The target is an SH3 domain-containing protein from Streptomyces, possibly just one domain of it. Its binding site spans strands, loops and short helices, and mixes hydrophobic side chains with exposed aspartates.

Target sequence: MRAAAAGLTASVFLGGALALAPAANAVGGHSKCTSDANMNGKVDVTNVNLRKGPGTSYGSYGQLTKGARVYIDCVRQPDITKQPWLYIKVNSGAHKGQRGWVRDDLIYWPIWS

The starting design is a helical minibinder of 71 residues: SDEELFERLRELAEESGSIEAQIFYSPLKNRAKRDPEAAARKARRLYELIASSEDPASLTFDEIVEALESA

Here is the predicted structure of the unmutated complex.
């Protein structure tokens, strides 16, 4: 006699599962921008990395096609001495549909037309 | 000189309090390596826009883009 079925720890020990809320708007999200832009541009040169965040220290999703159309969503430039980074969406070529970050000087802005 | 133009533009944009105007300084200066005449022309237009504005801090991206596109 006597029940020894006290194996209830496994199902109740799911507390750590609640910590699986990933950052849906990681460093690549619009919230890192300091100003909106809402313009269309295009990739101006070769060897342009689509970055996971606003800086060369962030990894790359891969390279964009020269001449590819992009939507320039917003800009991160905390002050005039800092390199501006553009949060974009790729609209043609490699990585079409992908959002990410590029240096401002690698994009042909509409002001050059 | 173009170098002096960009230095004056940087100073004016910083003094203006316009975040939007300040953001355009870097694209203009970087472009000067590949198209110095167009970059200088648009840099002069931006300078004139800031200098002539009664409230440069209120300039919007749309206003700046329109002015620079027409230059």
């Amino acid at each position: 006699m006597r029940a020894a079925a006290a194996g209830l720890t496994a199902s109740v020990f799911l507390g750590g599962a609640l910590a699986l809320a990933p950052a849906a708007n990681a460093v690549g999200g619009h919230s890192k921008c300091t100003s909106d832009a809402n313009m269309n541009g295009k990739v101006d040169v070769t060897n342009v990395n689509l970055r996971k965040g606003p800086g060369t220290s962030y990894g790359s999703y891969g390279q964009l096609t020269k001449g590819a159309r992009v939507y320039i969503d917003c800009v991160r430039q905390p002050d005039i001495t800092k390199q501006p980074w553009l949060y974009i969406k790729v609209n043609s070529g490699a990585h079409k549909g992908q959002r990410g970050w590029v240096r401002d000087d690698l994009i042909y802005w509409p002001i050059w037309s | 000189s173009d170098e002096e133009l960009f230095e004056r533009l940087r100073e004016l944009a910083e003094e203006s309090g316009s975040i939007e105007a300040q953001i355009f300084y870097s694209p203009l200066k970087n472009r000067a390596k590949r198209d110095p005449e167009a970059a200088a022309r648009k840099a002069r237009r931006l300078y004139e826009l800031i200098a002539s504005s009664e409230d440069p801090a209120s300039l919007t991206f749309d206003e700046i883009v329109e002015a620079l596109e027409s230059a």

All structures and outcomes here are computed, not measured, with each design judged at its predicted interface. Each candidate is made from the best design so far, called the reference, and compared with it. Mutations are always in the binder.

What verdict would you give asparagine in place of Ser18? Favourable: predicted binding goes up, and this becomes the reference. Neither side chain makes steady contact with the target from this loop, so the contacts leave the gain unexplained.

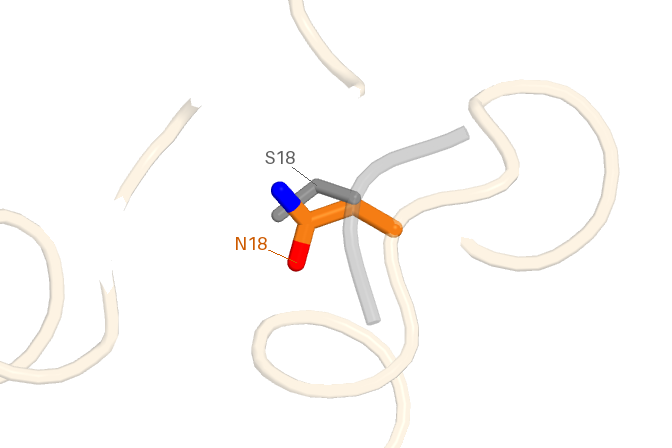
Asparagine in place of Ser18, with no target residue near enough to draw; close-ups show old side chains gray, new ones orange and target residues blue. Throughout, dashed lines are the polar contacts of just the one model drawn; a bond that most other predictions lack is treated as absent in the text.

True or false: arginine in place of Ala13 would boost predicted affinity. False; it goes down. Alanine, in helix 1, only grazes the target's Ile80. A long, charged side chain may fit poorly there, but the candidate cannot be placed reliably.

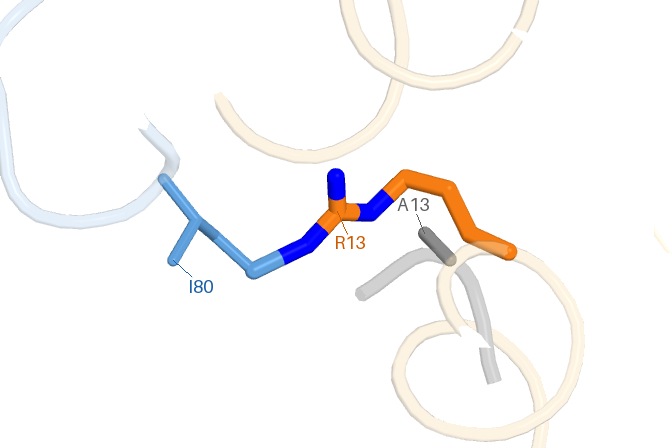
Arginine in place of Ala13, near the target's Ile80.

How would you characterise the impact of arginine in place of Glu20 with tyrosine in place of Phe24? The modelled bound state is greatly destabilised, and its geometry is uncertain. In the reference, Glu20 hydrogen-bonds to the target's Ser35, while Phe24 rests against its Trp109 and Ile111. Either the reversed charge or a hydroxyl among hydrophobic neighbours could be responsible.

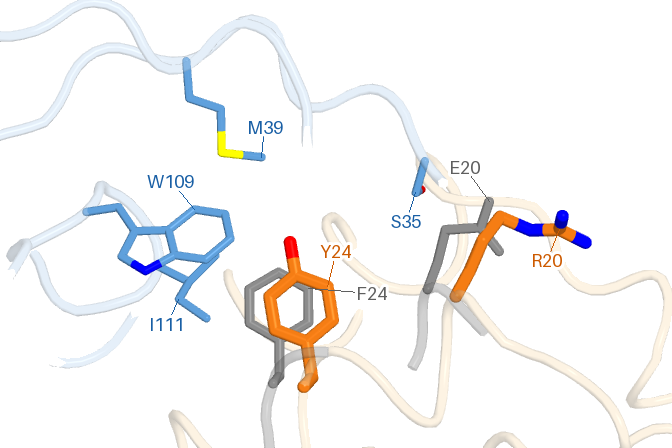
Arginine in place of Glu20 and tyrosine in place of Phe24, with the target's Ser35, Met39, Trp109 and Ile111.

What is your verdict on tryptophan in place of Glu14, serine in place of Ile23 and lysine in place of Phe61? Unfavourable: predicted binding falls, with no dependable pose. The original residues meet the target's Ile80 (Glu14), Val75 and Gln77 (Ile23), and Ala37, Met39 and Trp109 (Phe61). Losing hydrophobic contact is a plausible cause, though no mutation is isolated.

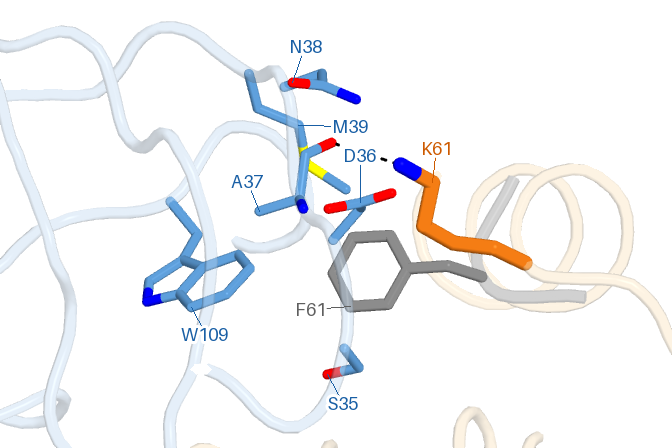
Lysine in place of Phe61, near the target's Ala37, Met39 and Trp109.

True or false: valine in place of Tyr25 with methionine in place of Glu69 would raise predicted affinity. True, and both are carried forward. Val25 brushes the target's Ile80, where tyrosine had no steady contact. Met69, in helix 4, keeps glutamate's contact with the target's Ile111 and adds Pro110. An uncharged chain probably suits that nonpolar patch, but either mutation could supply the gain.

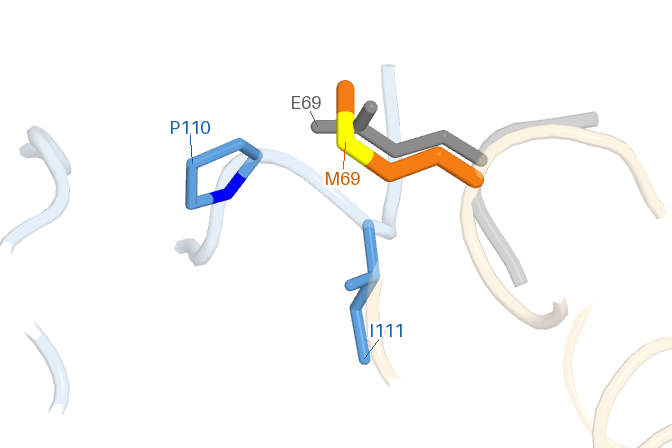
Methionine in place of Glu69, beside the target's Pro110 and Ile111.

How is the bound state affected by glutamine in place of Glu20, aspartate in place of Arg31 and valine in place of Met69? It is predicted to be destabilised, and the binder's placement is unclear. Arg31 forms a salt bridge with the target's Asp44 and lies along its Tyr108 and Trp112; aspartate would bring like charges together. Disturbing the contacts of Glu20 or Met69 may also matter.

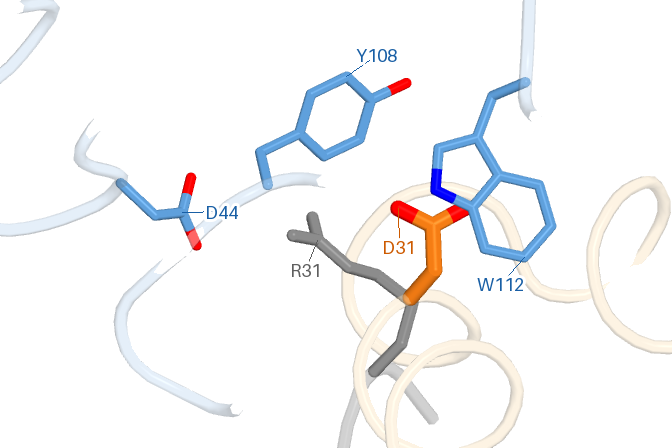
Aspartate in place of Arg31, with the target's Asp44, Tyr108 and Trp112.

What verdict would you give alanine in place of Val65? Strongly unfavourable: predicted binding drops sharply, and no trustworthy pose emerges. Valine touches the target's Met39, and this particular reference may depend on that small hydrophobic contact.

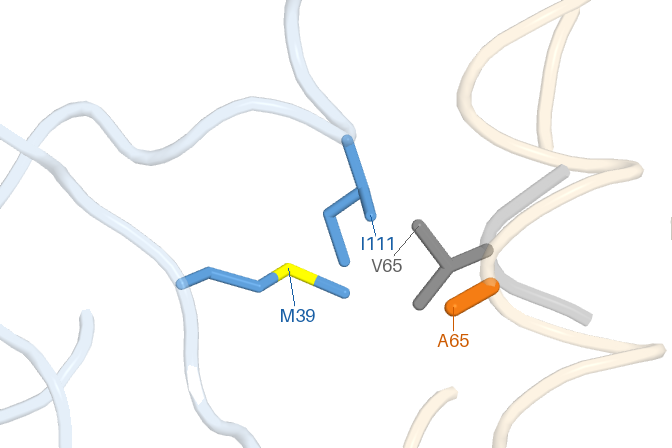
Alanine in place of Val65, near the target's Met39 and Ile111.

True or false: glutamate in place of Phe61 would boost predicted affinity. False; it falls steeply, leaving the pose uncertain. The ring sits against the target's Ala37, Met39 and Trp109, a surface likely to bury a charge poorly. Lysine here also belonged to a losing candidate.

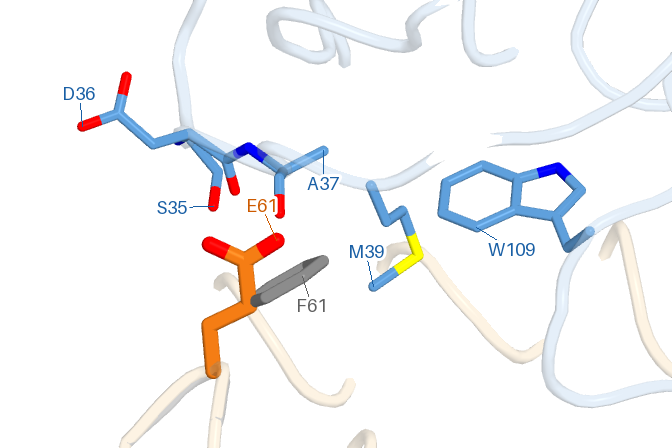
Glutamate in place of Phe61, laid onto the reference's pose near the target's Asp36, Ala37, Met39 and Trp109.

How would you characterise the impact of leucine in place of Glu14? The modelled bound state is destabilised. Both side chains touch the target's Ile80, but binder residues Arg10, Ser26 and Phe61 lose contact with its Ile80, Pro84 and Met39, respectively. A sensible hydrophobic pairing may be outweighed by shifts elsewhere.

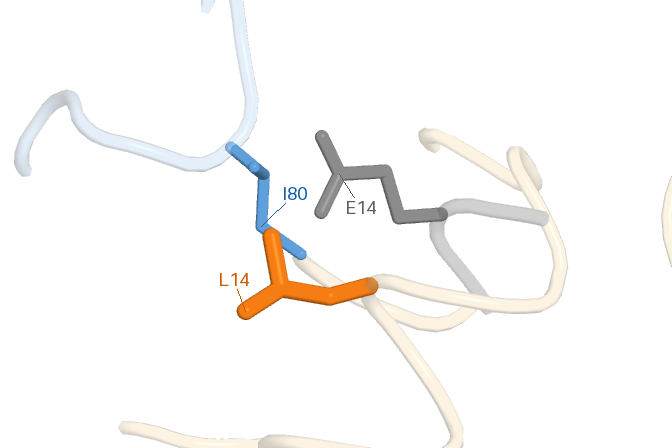
Leucine in place of Glu14, beside the target's Ile80.

What is your verdict on leucine in place of Pro27? Strongly favourable: predicted binding rises greatly, giving a new reference. Proline, in helix 2, only skims the target's Asp104 and Trp112, whereas leucine settles among Pro84, Asp104, Trp109 and Trp112. The binder's Ser26 and Asn30 gain hydrogen bonds to the target's Gln77 and Asp104, although some hydrophobic contacts lapse elsewhere. Leucine probably fills this hollow better, and removing proline may also ease the helix.

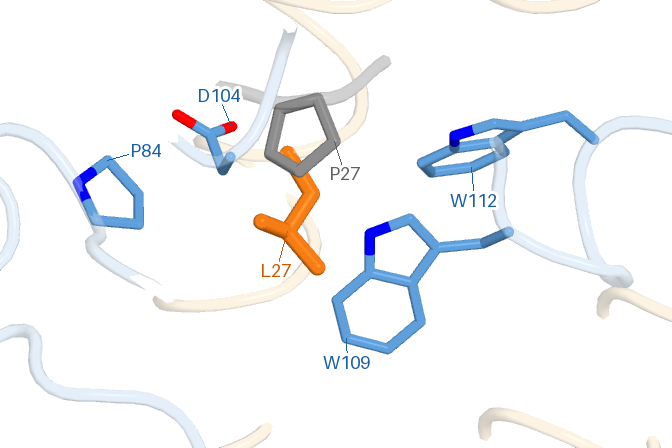
Leucine in place of Pro27, among the target's Pro84, Asp104, Trp109 and Trp112.

True or false: valine in place of Ala38 would increase predicted affinity. False; it stays about level, and the reference stands. Valine reaches more fully from helix 3 to the target's Trp112, but the binder's Ile23 loses touch with the target's Gln77, perhaps offsetting that.

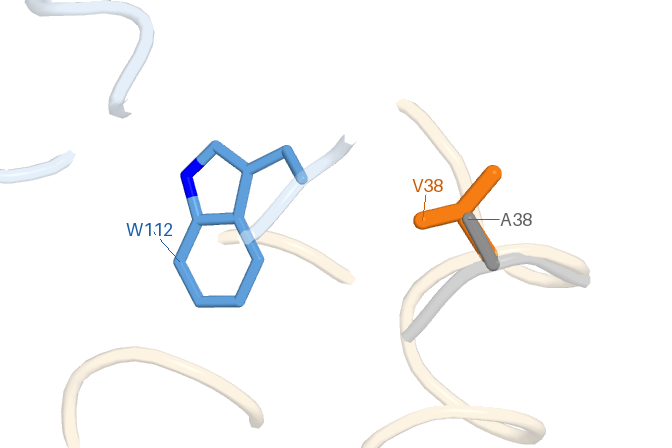
Valine in place of Ala38, beside the target's Trp112.

How is the bound state affected by isoleucine in place of Arg34? It is predicted to be essentially unaltered, so arginine stays. Arginine makes a salt bridge and backbone hydrogen bond with the target's Asp105, but lies near its positive Arg103. Isoleucine only grazes Asp105, so losing attraction and repulsion together may roughly balance.

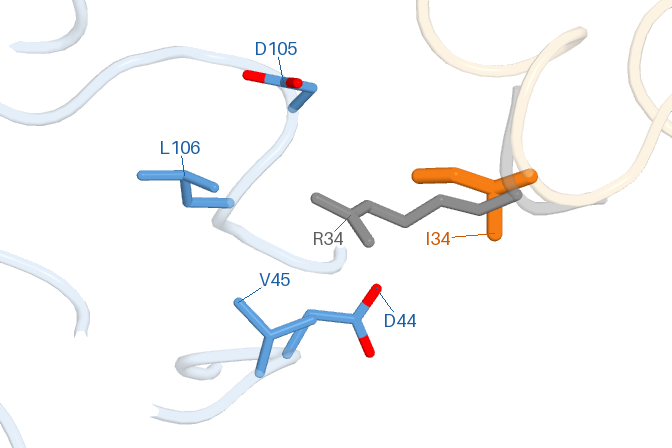
Isoleucine in place of Arg34, near the target's Asp44, Val45, Asp105 and Leu106.

What verdict would you give histidine in place of Glu20, tyrosine in place of Ser26 and methionine in place of Ala38? Strongly unfavourable: predicted binding goes far down. His20 keeps the hydrogen bond to the target's Ser35, and Met38 meets its Trp112. Tyr26 trades serine's hydrogen bond with the target's Gln77 for one with Gln83, while the binder's Arg34 loses its salt bridge. The larger side chains may collectively unseat the binder.

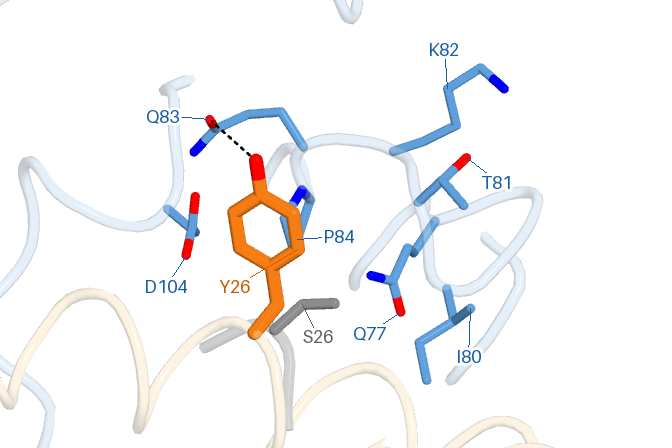
Tyrosine in place of Ser26, near the target's Gln77, Lys82, Gln83 and Pro84.

True or false: leucine in place of Glu14, valine in place of Ala38 and alanine in place of Val65 would together boost predicted affinity. True, and all are carried forward. Leu14 touches the target's Ile80 and Val38 its Trp112. Ala65 keeps contact with the target's Met39 but loses Ile111, while the binder's Met69 now reaches Met39 too. None helped alone, though positions 14 and 65 were tested before Leu27 arrived, so context appears to matter.

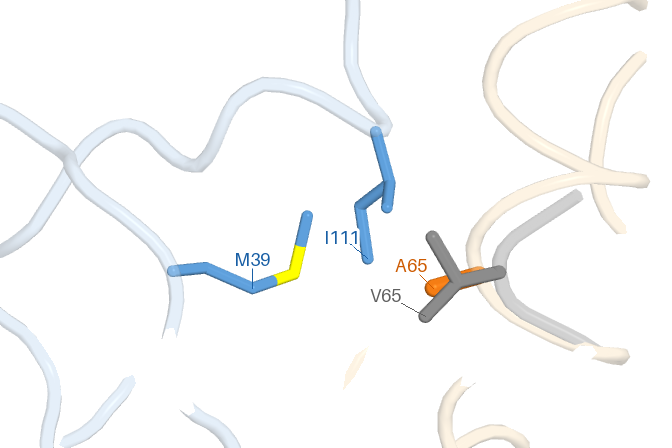
Alanine in place of Val65, with the target's Met39 and Ile111.

How would you characterise the impact of tyrosine in place of Leu28 with glutamine in place of Ala65? The modelled bound state is greatly destabilised. Tyr28 retains contact with the target's Trp112 and hydrogen-bonds to its Ile111 backbone, a bond the binder's Lys42 loses. Gln65 still touches the target's Met39. Crowding at 28 or polarity at 65 could explain the drop.

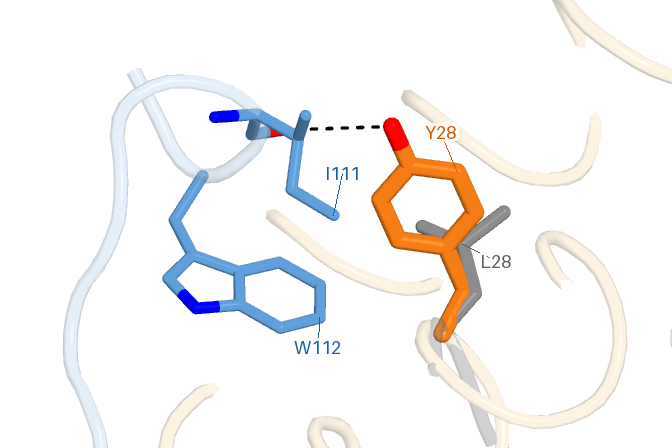
Tyrosine in place of Leu28, beside the target's Ile111 and Trp112.

What is your verdict on valine in place of Ala65? Neutral: predicted binding is about flat, so alanine stays. Valine regains the target's Ile111, while the binder's Met69 and Ile23 lose Met39 and Val75, respectively. This suggests the earlier combined gain owes more to Leu14 and Val38 than to Ala65.

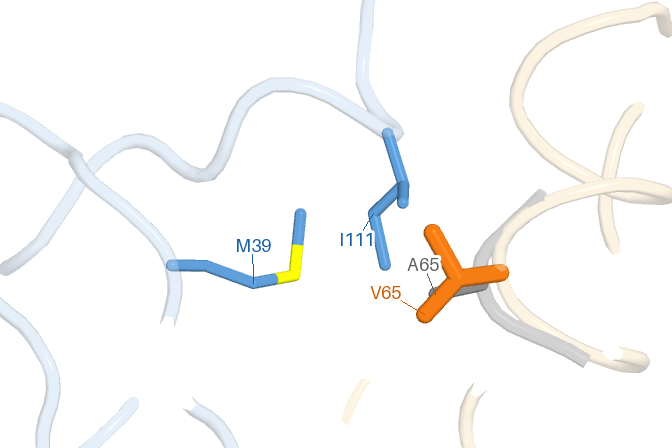
Valine in place of Ala65, near the target's Met39 and Ile111.

True or false: asparagine in place of Leu27 with tryptophan in place of Phe61 would raise predicted affinity. False; it stays about level, and neither is kept. Asn27 hydrogen-bonds to the target's Asp104 and Trp112 but loses Pro84. Trp61 extends phenylalanine's reach to the target's Ser35, Met39 and Val75, and hydrogen-bonds to its Ala37 backbone. Both may be tolerated, or one may compensate for the other.

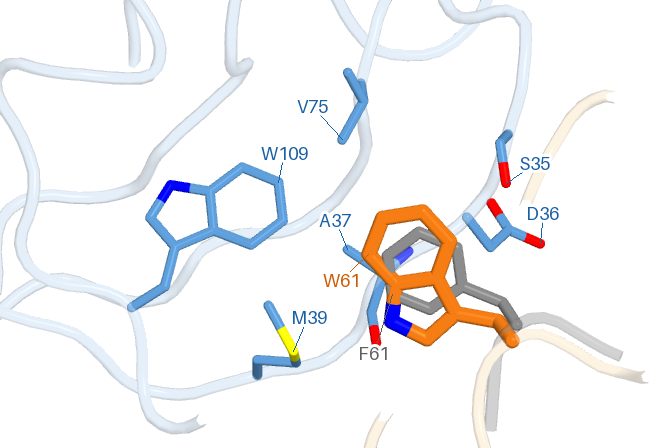
Tryptophan in place of Phe61, among the target's Ser35, Ala37, Met39, Val75 and Trp109.

The best design overall carries Leu14, Asn18, Val25, Leu27, Val38, Ala65 and Met69. It is predicted to bind far better than the start, with a confidently modelled interface.

Final sequence: SDEELFERLRELALESGNIEAQIFVSLLKNRAKRDPEVAARKARRLYELIASSEDPASLTFDEIAEALMSA

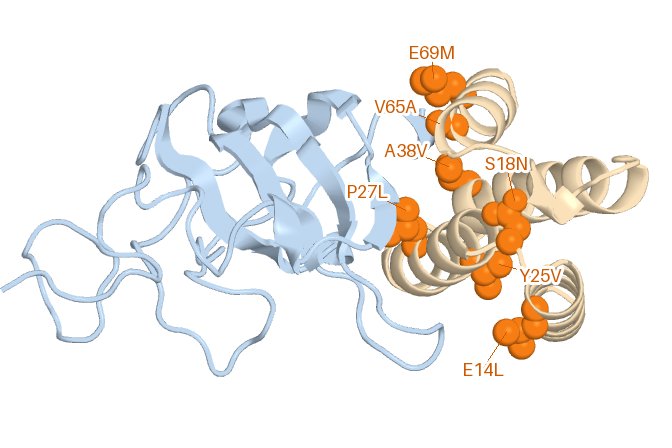
The final complex, with the target pale blue, the binder pale orange and side chains that differ from the start as orange spheres.

The predictions favour hydrophobic cover for the target's Trp109, Ile111 and Trp112, from binder positions 24, 27, 28, 38, 68 and 69. The clearest gain comes from leucine at 27, and position 61 appears to need an aromatic ring against the target's Ala37 and Trp109. Alanine or valine suits 65 in the final context. Around this core, the best design keeps Glu20, Ser26 and Asn30 as hydrogen-bonding partners and Arg31 opposite the target's Asp44, while Arg34 is replaceable.

The predictions disfavour charge at 61, arginine at 13 and proline at 27. Tyrosine at 24, 26 or 28 and aspartate at 31 are suspect, though tested only alongside other mutations. Added contacts do not guarantee better predicted binding, and a mutation that loses in one design may suit another.